Fitting a helical minibinder to an archaeal SufE family protein

The site on this archaeal SufE family protein poses a problem of mixed chemistry. Its helices and loops place nonpolar side chains among many glutamates, so a binder must cover greasy surface without burying charges unpaired. All structures and binding outcomes here are computed, not measured.

Target sequence: MALSYLKEMQEALIGLEPREMLGELIEIGKGLSQLPEELCSDDNRVSGCVSEVHIIAHLDRHGNIIYEGRADSLIVRGYLAILITALSGMKPQEIVQHAEKEVMRFTSETNITVSMIQSRANAFSNVFKKMIKLAGAL

Starting binder, 88 residues: HLTAGENIRRAREATAAFNFVRAARTPPEYIRRLRAAVRKFLGGRPREVLLRFADEAERTGDPLPLRRLVNLAGVRFRRLRRELLKAA

A model of the two together, with the target as the first chain:
């Protein structure tokens, strides 16, 4: 289900030149309905990120995870938006058990971090790690 | 038959409309905005498919399948547009 979306997104992004990838991430990030600032706290801030990123998770009435987040870096916002859309709707245990492999494949196959500065690549990794940790706590 | 200027203007209007859709803060608002944009700017099968997904999103209260479809279509459209501009 969510794995199908990540694979389709991977196919749509593979082969973009570095400048095109940055521009595409910015466009994708415009589709993020951002977590209101009043809900952002130290508890939900992603550690290890130079820019500010906040993520929360809760369950809907069916026990499916719903992620919400905010990122002040436009590029990080795009990555966050992709993961929120891909991983929301899954059961928390599906994320804990299966999501790491699929997100790592997505990230490597698209070369999304290869053309980026180190702090941005670190932010991507820490965003994903936070999402896994949040799923584990539900 | 639309002129180049009319195509550019229409593309700009559609872009703004779908940005407005994506900025929606609640599922009902997202669905309402999406239907309006789809009806105004799309026709044929793309319109039919998106309206069906909107109906399902409204029935379930879950817009996620619709958001996924819209997001993928957007990435694919922008990529196609970039490739066409390079060929020109």
């Amino acid at each position: 289900m969510a794995l199908s979306y990540l694979k389709e997104m991977q196919e749509a992004l593979i082969g973009l030149e570095p400048r095109e990838m940055l521009g595409e991430l910015i466009e994708i990030g415009k589709g993020l309905s951002q977590l209101p600032e009043e809900l952002c706290s130290d508890d939900n801030r992603v550690s290890g990120c130079v820019s500010e990123v906040h993520i929360i998770a809760h369950l809907d009435r069916h026990g499916n995870i719903i992620y919400e987040g905010r990122a002040d870096s436009l590029i990080v916002r795009g990555y966050l938006a992709i993961l929120i859309t891909a991983l929301s709707g899954m059961k928390p245990q599906e994320i804990v058990q299966h999501a790491e492999k699929e997100v790592m494949r997505f990230t490597s196959e698209t070369n999304i971090t290869v053309s980026m500065i180190q702090s941005r690549a670190n932010a991507f990794s820490n965003v994903f790690k936070k999402m896994i940790k949040l799923a584990g706590a539900l | 038959h639309l002129t180049a200027g009319e195509n550019i203007r229409r593309a700009r209007e559609a872009t703004a409309a779908f940005n407005f859709v994506r900025a929606a803060r609640t599922p009902p608002e997202y669905i309402r905005r999406l239907r309006a944009a789809v009806r105004k700017f799309l026709g044929g099968r793309p319109r039919e498919v998106l309206l069906r997904f909107a109906d399902e999103a409204e029935r379930t209260g879950d817009p996620l399948p619709l958001r996924r479809l819209v997001n993928l279509a957007g990435v694919r459209f922008r990529r196609l547009r970039r490739e066409l501009l390079k060929a020109a």

Mutations are always in the binder. Each variant is made from, and compared with, the working design, which is the best so far.

Characterise the effect of A24→P + R78→I on binding. Prediction: binding suffers greatly, and no reliable pose emerges. The backbone of binder loop residue A24 had hydrogen-bonded to target S33, while R78 in helix 4 formed a salt bridge with target E24 and lay against E27. Proline restricts the backbone and isoleucine cannot pair with an acid, so either could be responsible.

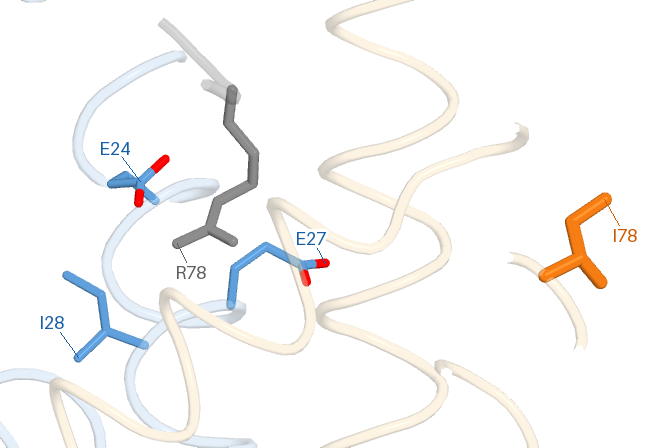
R78→I overlaid on the earlier pose near target E24, E27 and I28, with the old side chain gray, the new one orange and target residues blue. Here and below, any dashes link polar atoms that lie close in one sampled model; some don't hold up in repeat predictions, and the text doesn't count them.

Describe the binding consequence of L72→E + V75→I + R79→P. Prediction: collapse, with no dependable pose. These helix 4 positions had covered target Y5, M9, A12 and their neighbours. An acid beside target E8, extra bulk and a helix-breaking proline are all plausible causes.

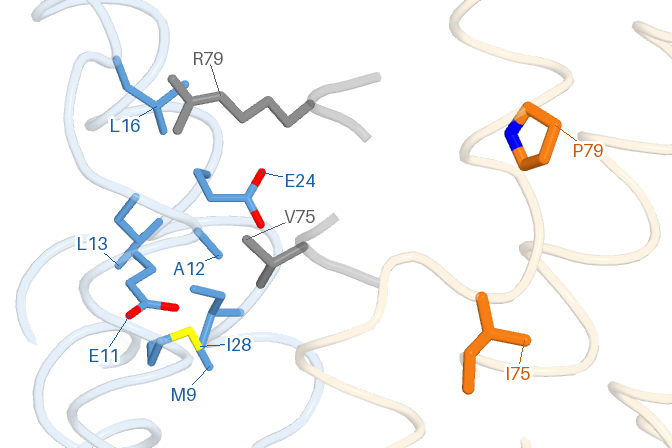
V75→I and R79→P overlaid on the earlier pose near target M9, A12, L13 and L16.

Is there any binding benefit from L80→F? Prediction: no benefit, no harm. Neither side chain at this helix 4 position keeps contact with the target. Binder N71 gains a hydrogen bond to target Y5, to no evident advantage.

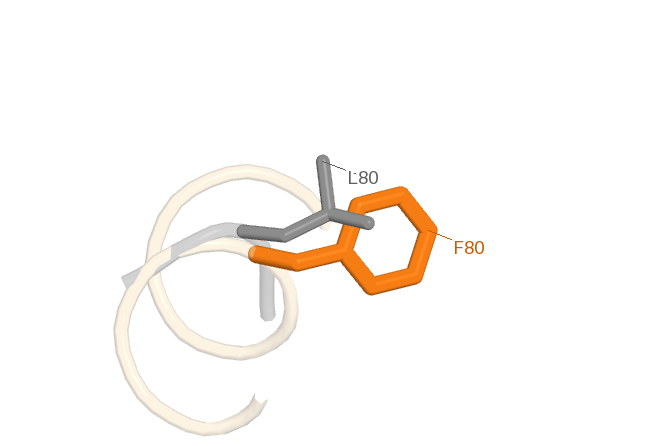
L80→F, with no target residue near enough to draw.

State how N71→D alters the interaction. Prediction: it is essentially unaltered. The helix 4 asparagine only grazes target Y5 and T85. Aspartate rests against Y5 and hydrogen-bonds to it, but the cost of desolvating a charge may offset that gain.

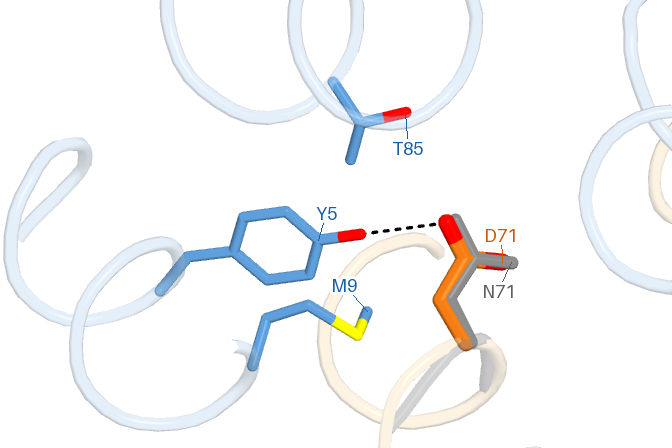
N71→D beside target Y5, M9 and T85.

Does N71→D + L84→N improve or worsen binding? Prediction: neither. Binder D71 again touches target Y5, this time without the hydrogen bond, and position 84 in helix 4 has no lasting contact either way. The starting binder remains the working design.

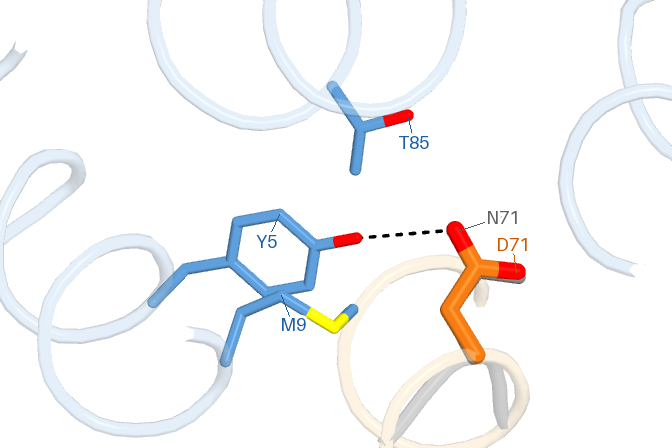
N71→D beside target Y5, M9 and T85.

Characterise the effect of T60→L + L64→P + R79→V. Prediction: binding improves, and this becomes the working design. Position 60 in helix 3 stays off the target, P64 gives up a faint contact near target T85, and V79 loses arginine's hydrogen bonds to the backbone of target A12 and I14.

The pose shifts, however. Binder R45 and R52 in helix 3 now form salt bridges with target E8, and V49 packs against it, while contacts with target G31, A86 and I28 lapse. Recruiting helix 3 may explain the gain, though no single mutation can be credited.

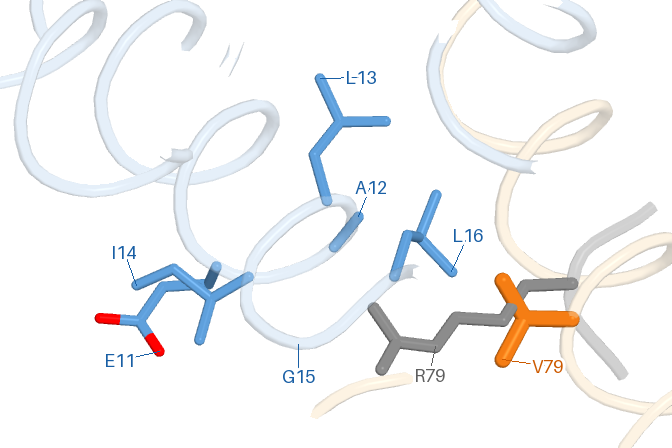
R79→V beside target A12, I14 and L16.

What does L72→I do to binding? Prediction: decline. Leucine spans target Y5, E8 and M9, whereas isoleucine reaches only Y5. They are equal in size, so branching close to the backbone probably gives a poorer fit.

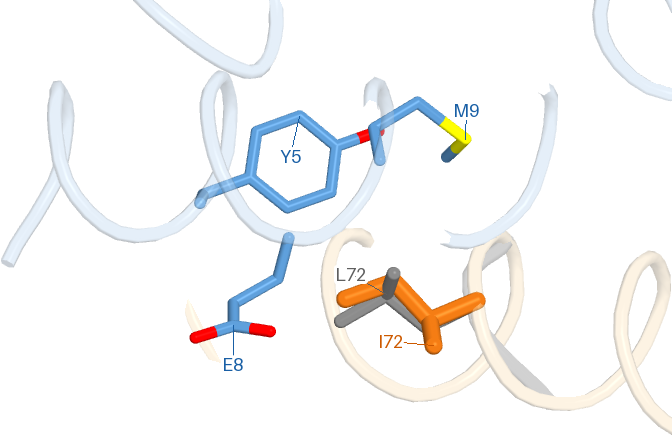
L72→I beside target Y5, E8 and M9.

Any binding benefit from V49→K? Prediction: none, and no harm. Lysine packs against target E8 as valine did, without forming a salt bridge. Binder R52 loses its own bridge to E8, and other contacts are traded with no net effect.

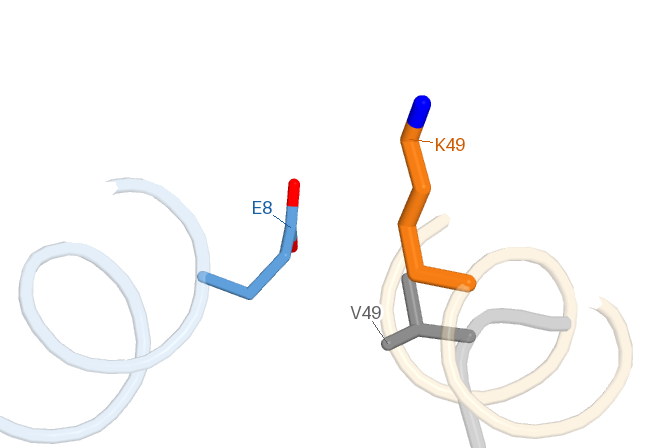
V49→K beside target E8.

How does N71→D + V79→R alter the interaction? Prediction: it is enhanced, and both mutations carry forward. D71 keeps asparagine's packing and hydrogen bond with target Y5. Where valine only brushed target A12 and L16, arginine lies against L16 and again bonds to the backbone of A12 and I14. Arginine suits exposed backbone carbonyls, but neither mutation is tested alone in this design.

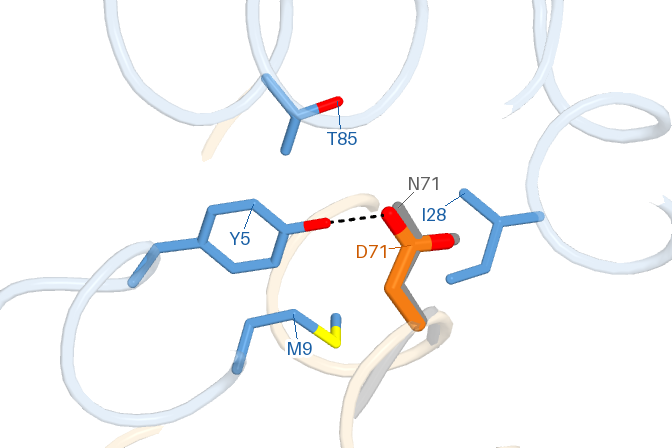
N71→D beside target Y5, M9, I28 and T85.

Can you tell whether R82→L improves or worsens binding? Prediction: it looks neutral. This helix 4 position loses salt bridges to target E20 and E24 but still packs on E20. The bridges may be worth little because they are exposed to water, or because other basic residues lie nearby.

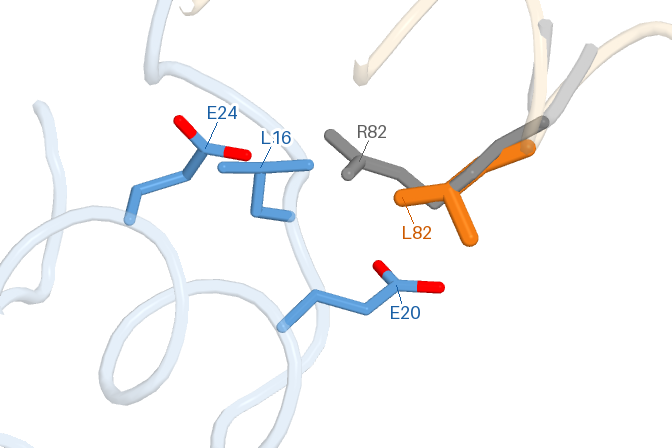
R82→L beside target L16, E20 and E24.

Characterise the effect of V75→W. Prediction: binding suffers severely, leaving no credible pose. Valine nestles among target M9, A12, L13 and E24. Tryptophan is also hydrophobic but is probably far too large for that space.

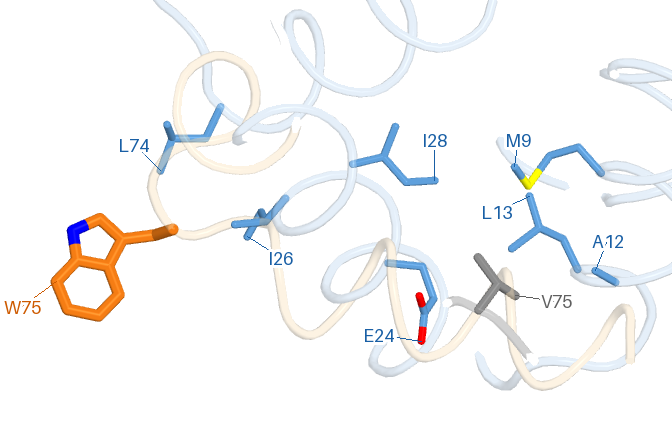
V75→W overlaid on the earlier pose near target M9, A12, L13, E24 and I28.

Sum up the binding consequence of V49→N + D71→F + R82→Y. Prediction: collapse, with no trustworthy pose. The original residues met target E8, Y5 and the E20 and E24 pair, respectively. Phenylalanine cannot hydrogen-bond to Y5 and may crowd it, but the blame cannot be apportioned.

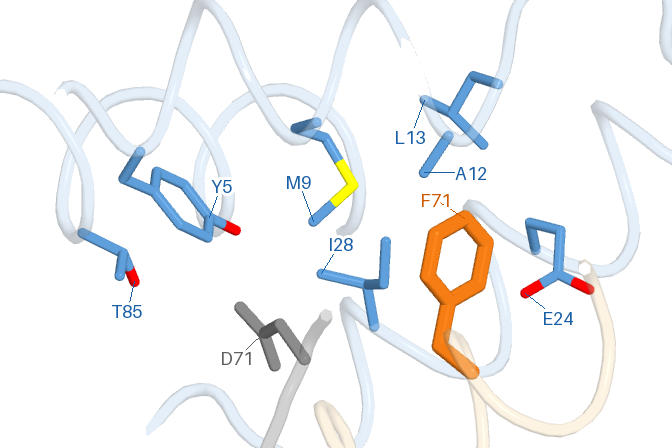
D71→F overlaid on the earlier pose near target Y5, M9, I28 and T85.

Does F53→M + R68→Y + L72→M bring any benefit? Prediction: none, it is a liability. Both methionines, in helices 3 and 4, lose contact with target Y5. Tyrosine at 68 keeps arginine's packing on target Y5 and T85 but not its hydrogen bonds to the backbone of T85 and S88. Either kind of loss could matter.

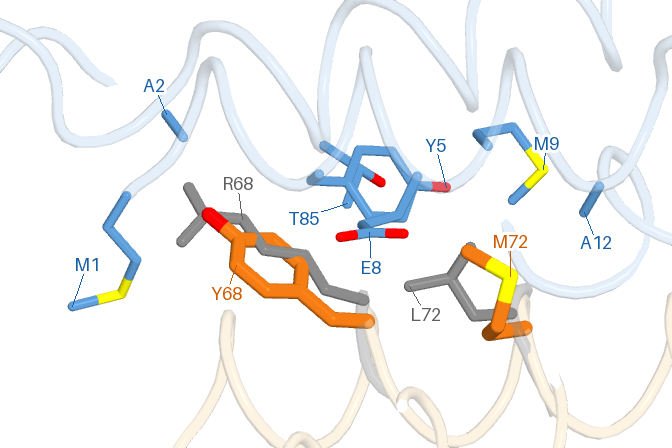
R68→Y and L72→M beside target Y5, E8, M9 and T85.

State how R52→A + E56→D alters the interaction. Prediction: it stays about the same. Neither helix 3 residue holds a steady contact in this working design, so there is little to lose. D56 newly touches target M1 without apparent benefit.

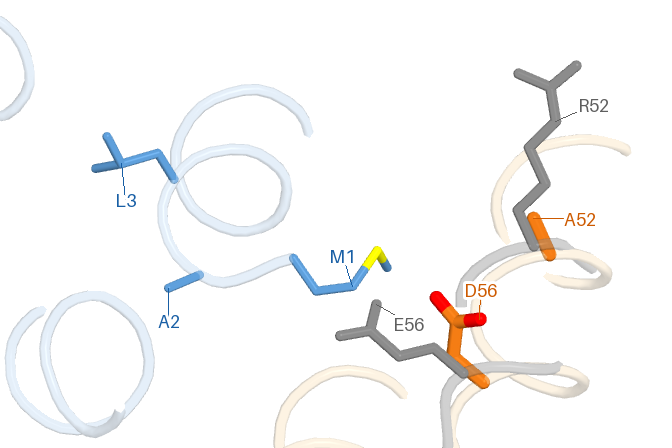
E56→D and R52→A near target M1, A2 and L3.

Does R45→M + R76→F help or hurt binding? Prediction: it hurts badly, and the pose becomes uncertain. Binder R45 had paired with target E8 and E11, and R76 in helix 4 lay against target A12. Removing positive charge beside these acids may be costly, as may the rigid ring.

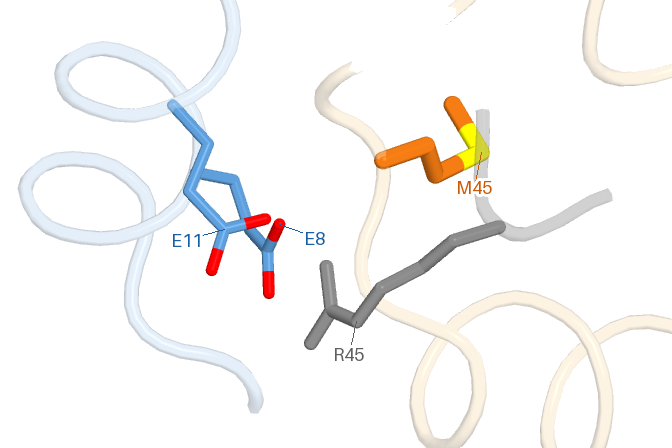
R45→M overlaid on the earlier pose near target E8 and E11.

Characterise the effect of V75→A + R79→Y + R82→T. Prediction: binding suffers greatly. The pose shifts and all three positions leave the target, forfeiting the packing around target M9, the backbone bonds at A12 and I14, and the bridges to E20 and E24. Since leucine is tolerated at 82, the other mutations are likelier causes, though neither is isolated.

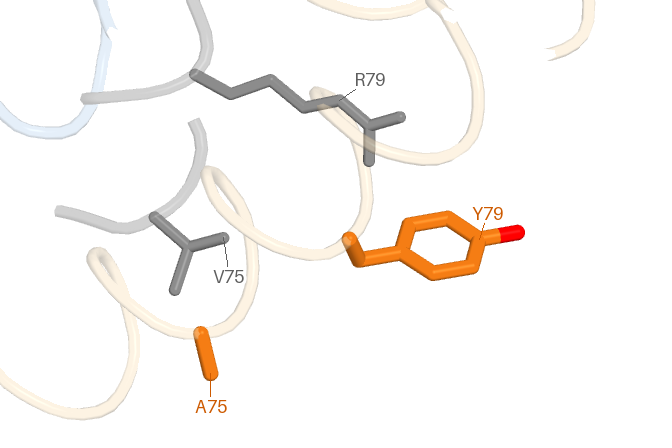
V75→A and R79→Y, with the old binder overlaid on the new pose and no target residue near enough to draw.

Describe the binding consequence of P64→L. Prediction: improvement, so leucine returns to the working design. Proline only skims target T85 and S88, while leucine packs against both. Its longer reach probably helps in this pose, although it made little contact in the starting one.

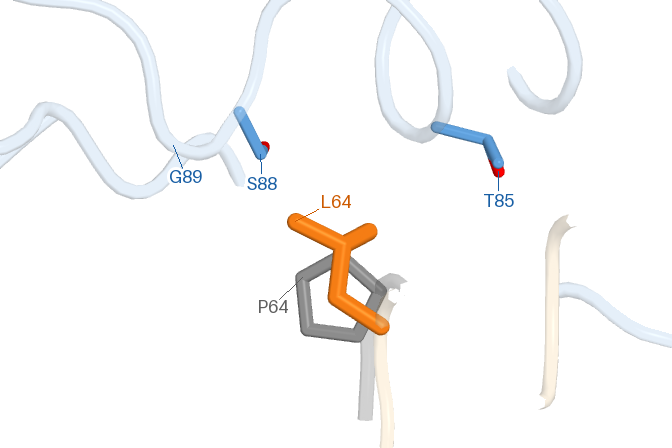
P64→L beside target T85, S88 and G89.

Any binding benefit from K40→R + V49→I? Prediction: no gain, no loss. Position 40 in helix 2 stays clear of the target, and isoleucine meets target E8 as valine does. Binder R52, bridging to E8 again in the working design, lets go without evident cost.

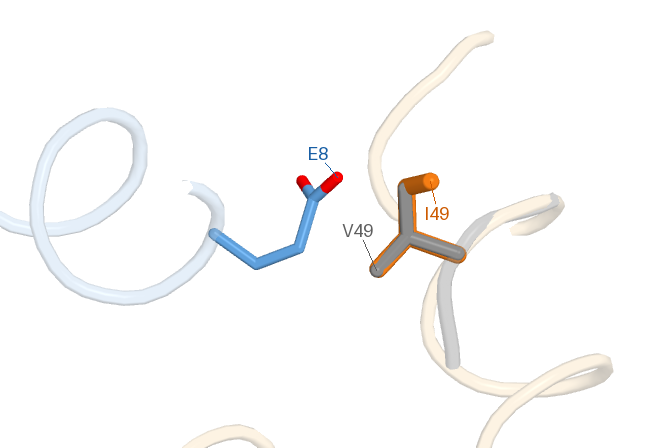
V49→I beside target E8.

How does R78→Y alter the interaction? Prediction: it is diminished. Tyrosine packs on target L16, E20 and E24 and hydrogen-bonds to E20, but loses the salt bridge to E24 and the contact with E27. Binder R82 and K86 also lose bridges, to target E24 and E20 respectively. The new packing, including some at target M1 and A12, apparently cannot repay the disrupted charge network.

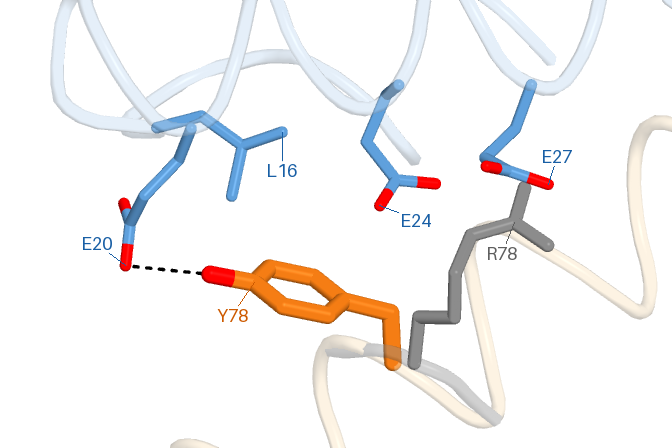
R78→Y beside target L16, E20, E24 and E27.

The best design overall is the one made by P64→L: HLTAGENIRRAREATAAFNFVRAARTPPEYIRRLRAAVRKFLGGRPREVLLRFADEAERLGDPLPLRRLVDLAGVRFRRLRRELLKAA

Its modelled interface is confident, and its predicted binding is far better than at the start. With positions 64 and 79 restored, it differs only by T60→L + N71→D. L60 makes no steady target contact and N71→D alone was neutral, so an indirect effect of L60 on the pose is plausible but unproven.

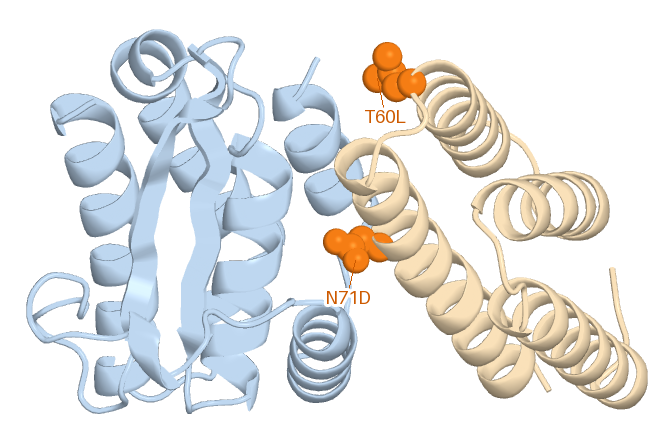
The final complex, with the target pale blue, the binder pale orange and side chains that differ from the start as orange spheres.

The predictions favor an interface carried by binder helix 4, with a closely fitted nonpolar centre: leucine at 72 across target Y5, E8 and M9, compact valine at 75 among target M9, A12 and L13, and leucine at 64 against target T85 and S88. Around it they favor arginine at 78 for target E24. The best models also keep aspartate at 71 for target Y5, arginines at 68 and 79 for the target's backbone, and R45 and F53 from helix 3 beside target E8, though the evidence for these comes from combined mutations.

Binder positions 40, 49, 52, 56, 80, 82 and 84 appear to tolerate some change. The predictions argue against a bulky ring at 75, isoleucine at 72 and tyrosine at 78 and, less decisively, against proline within the binding helix or stripping positive charge from beside target E8.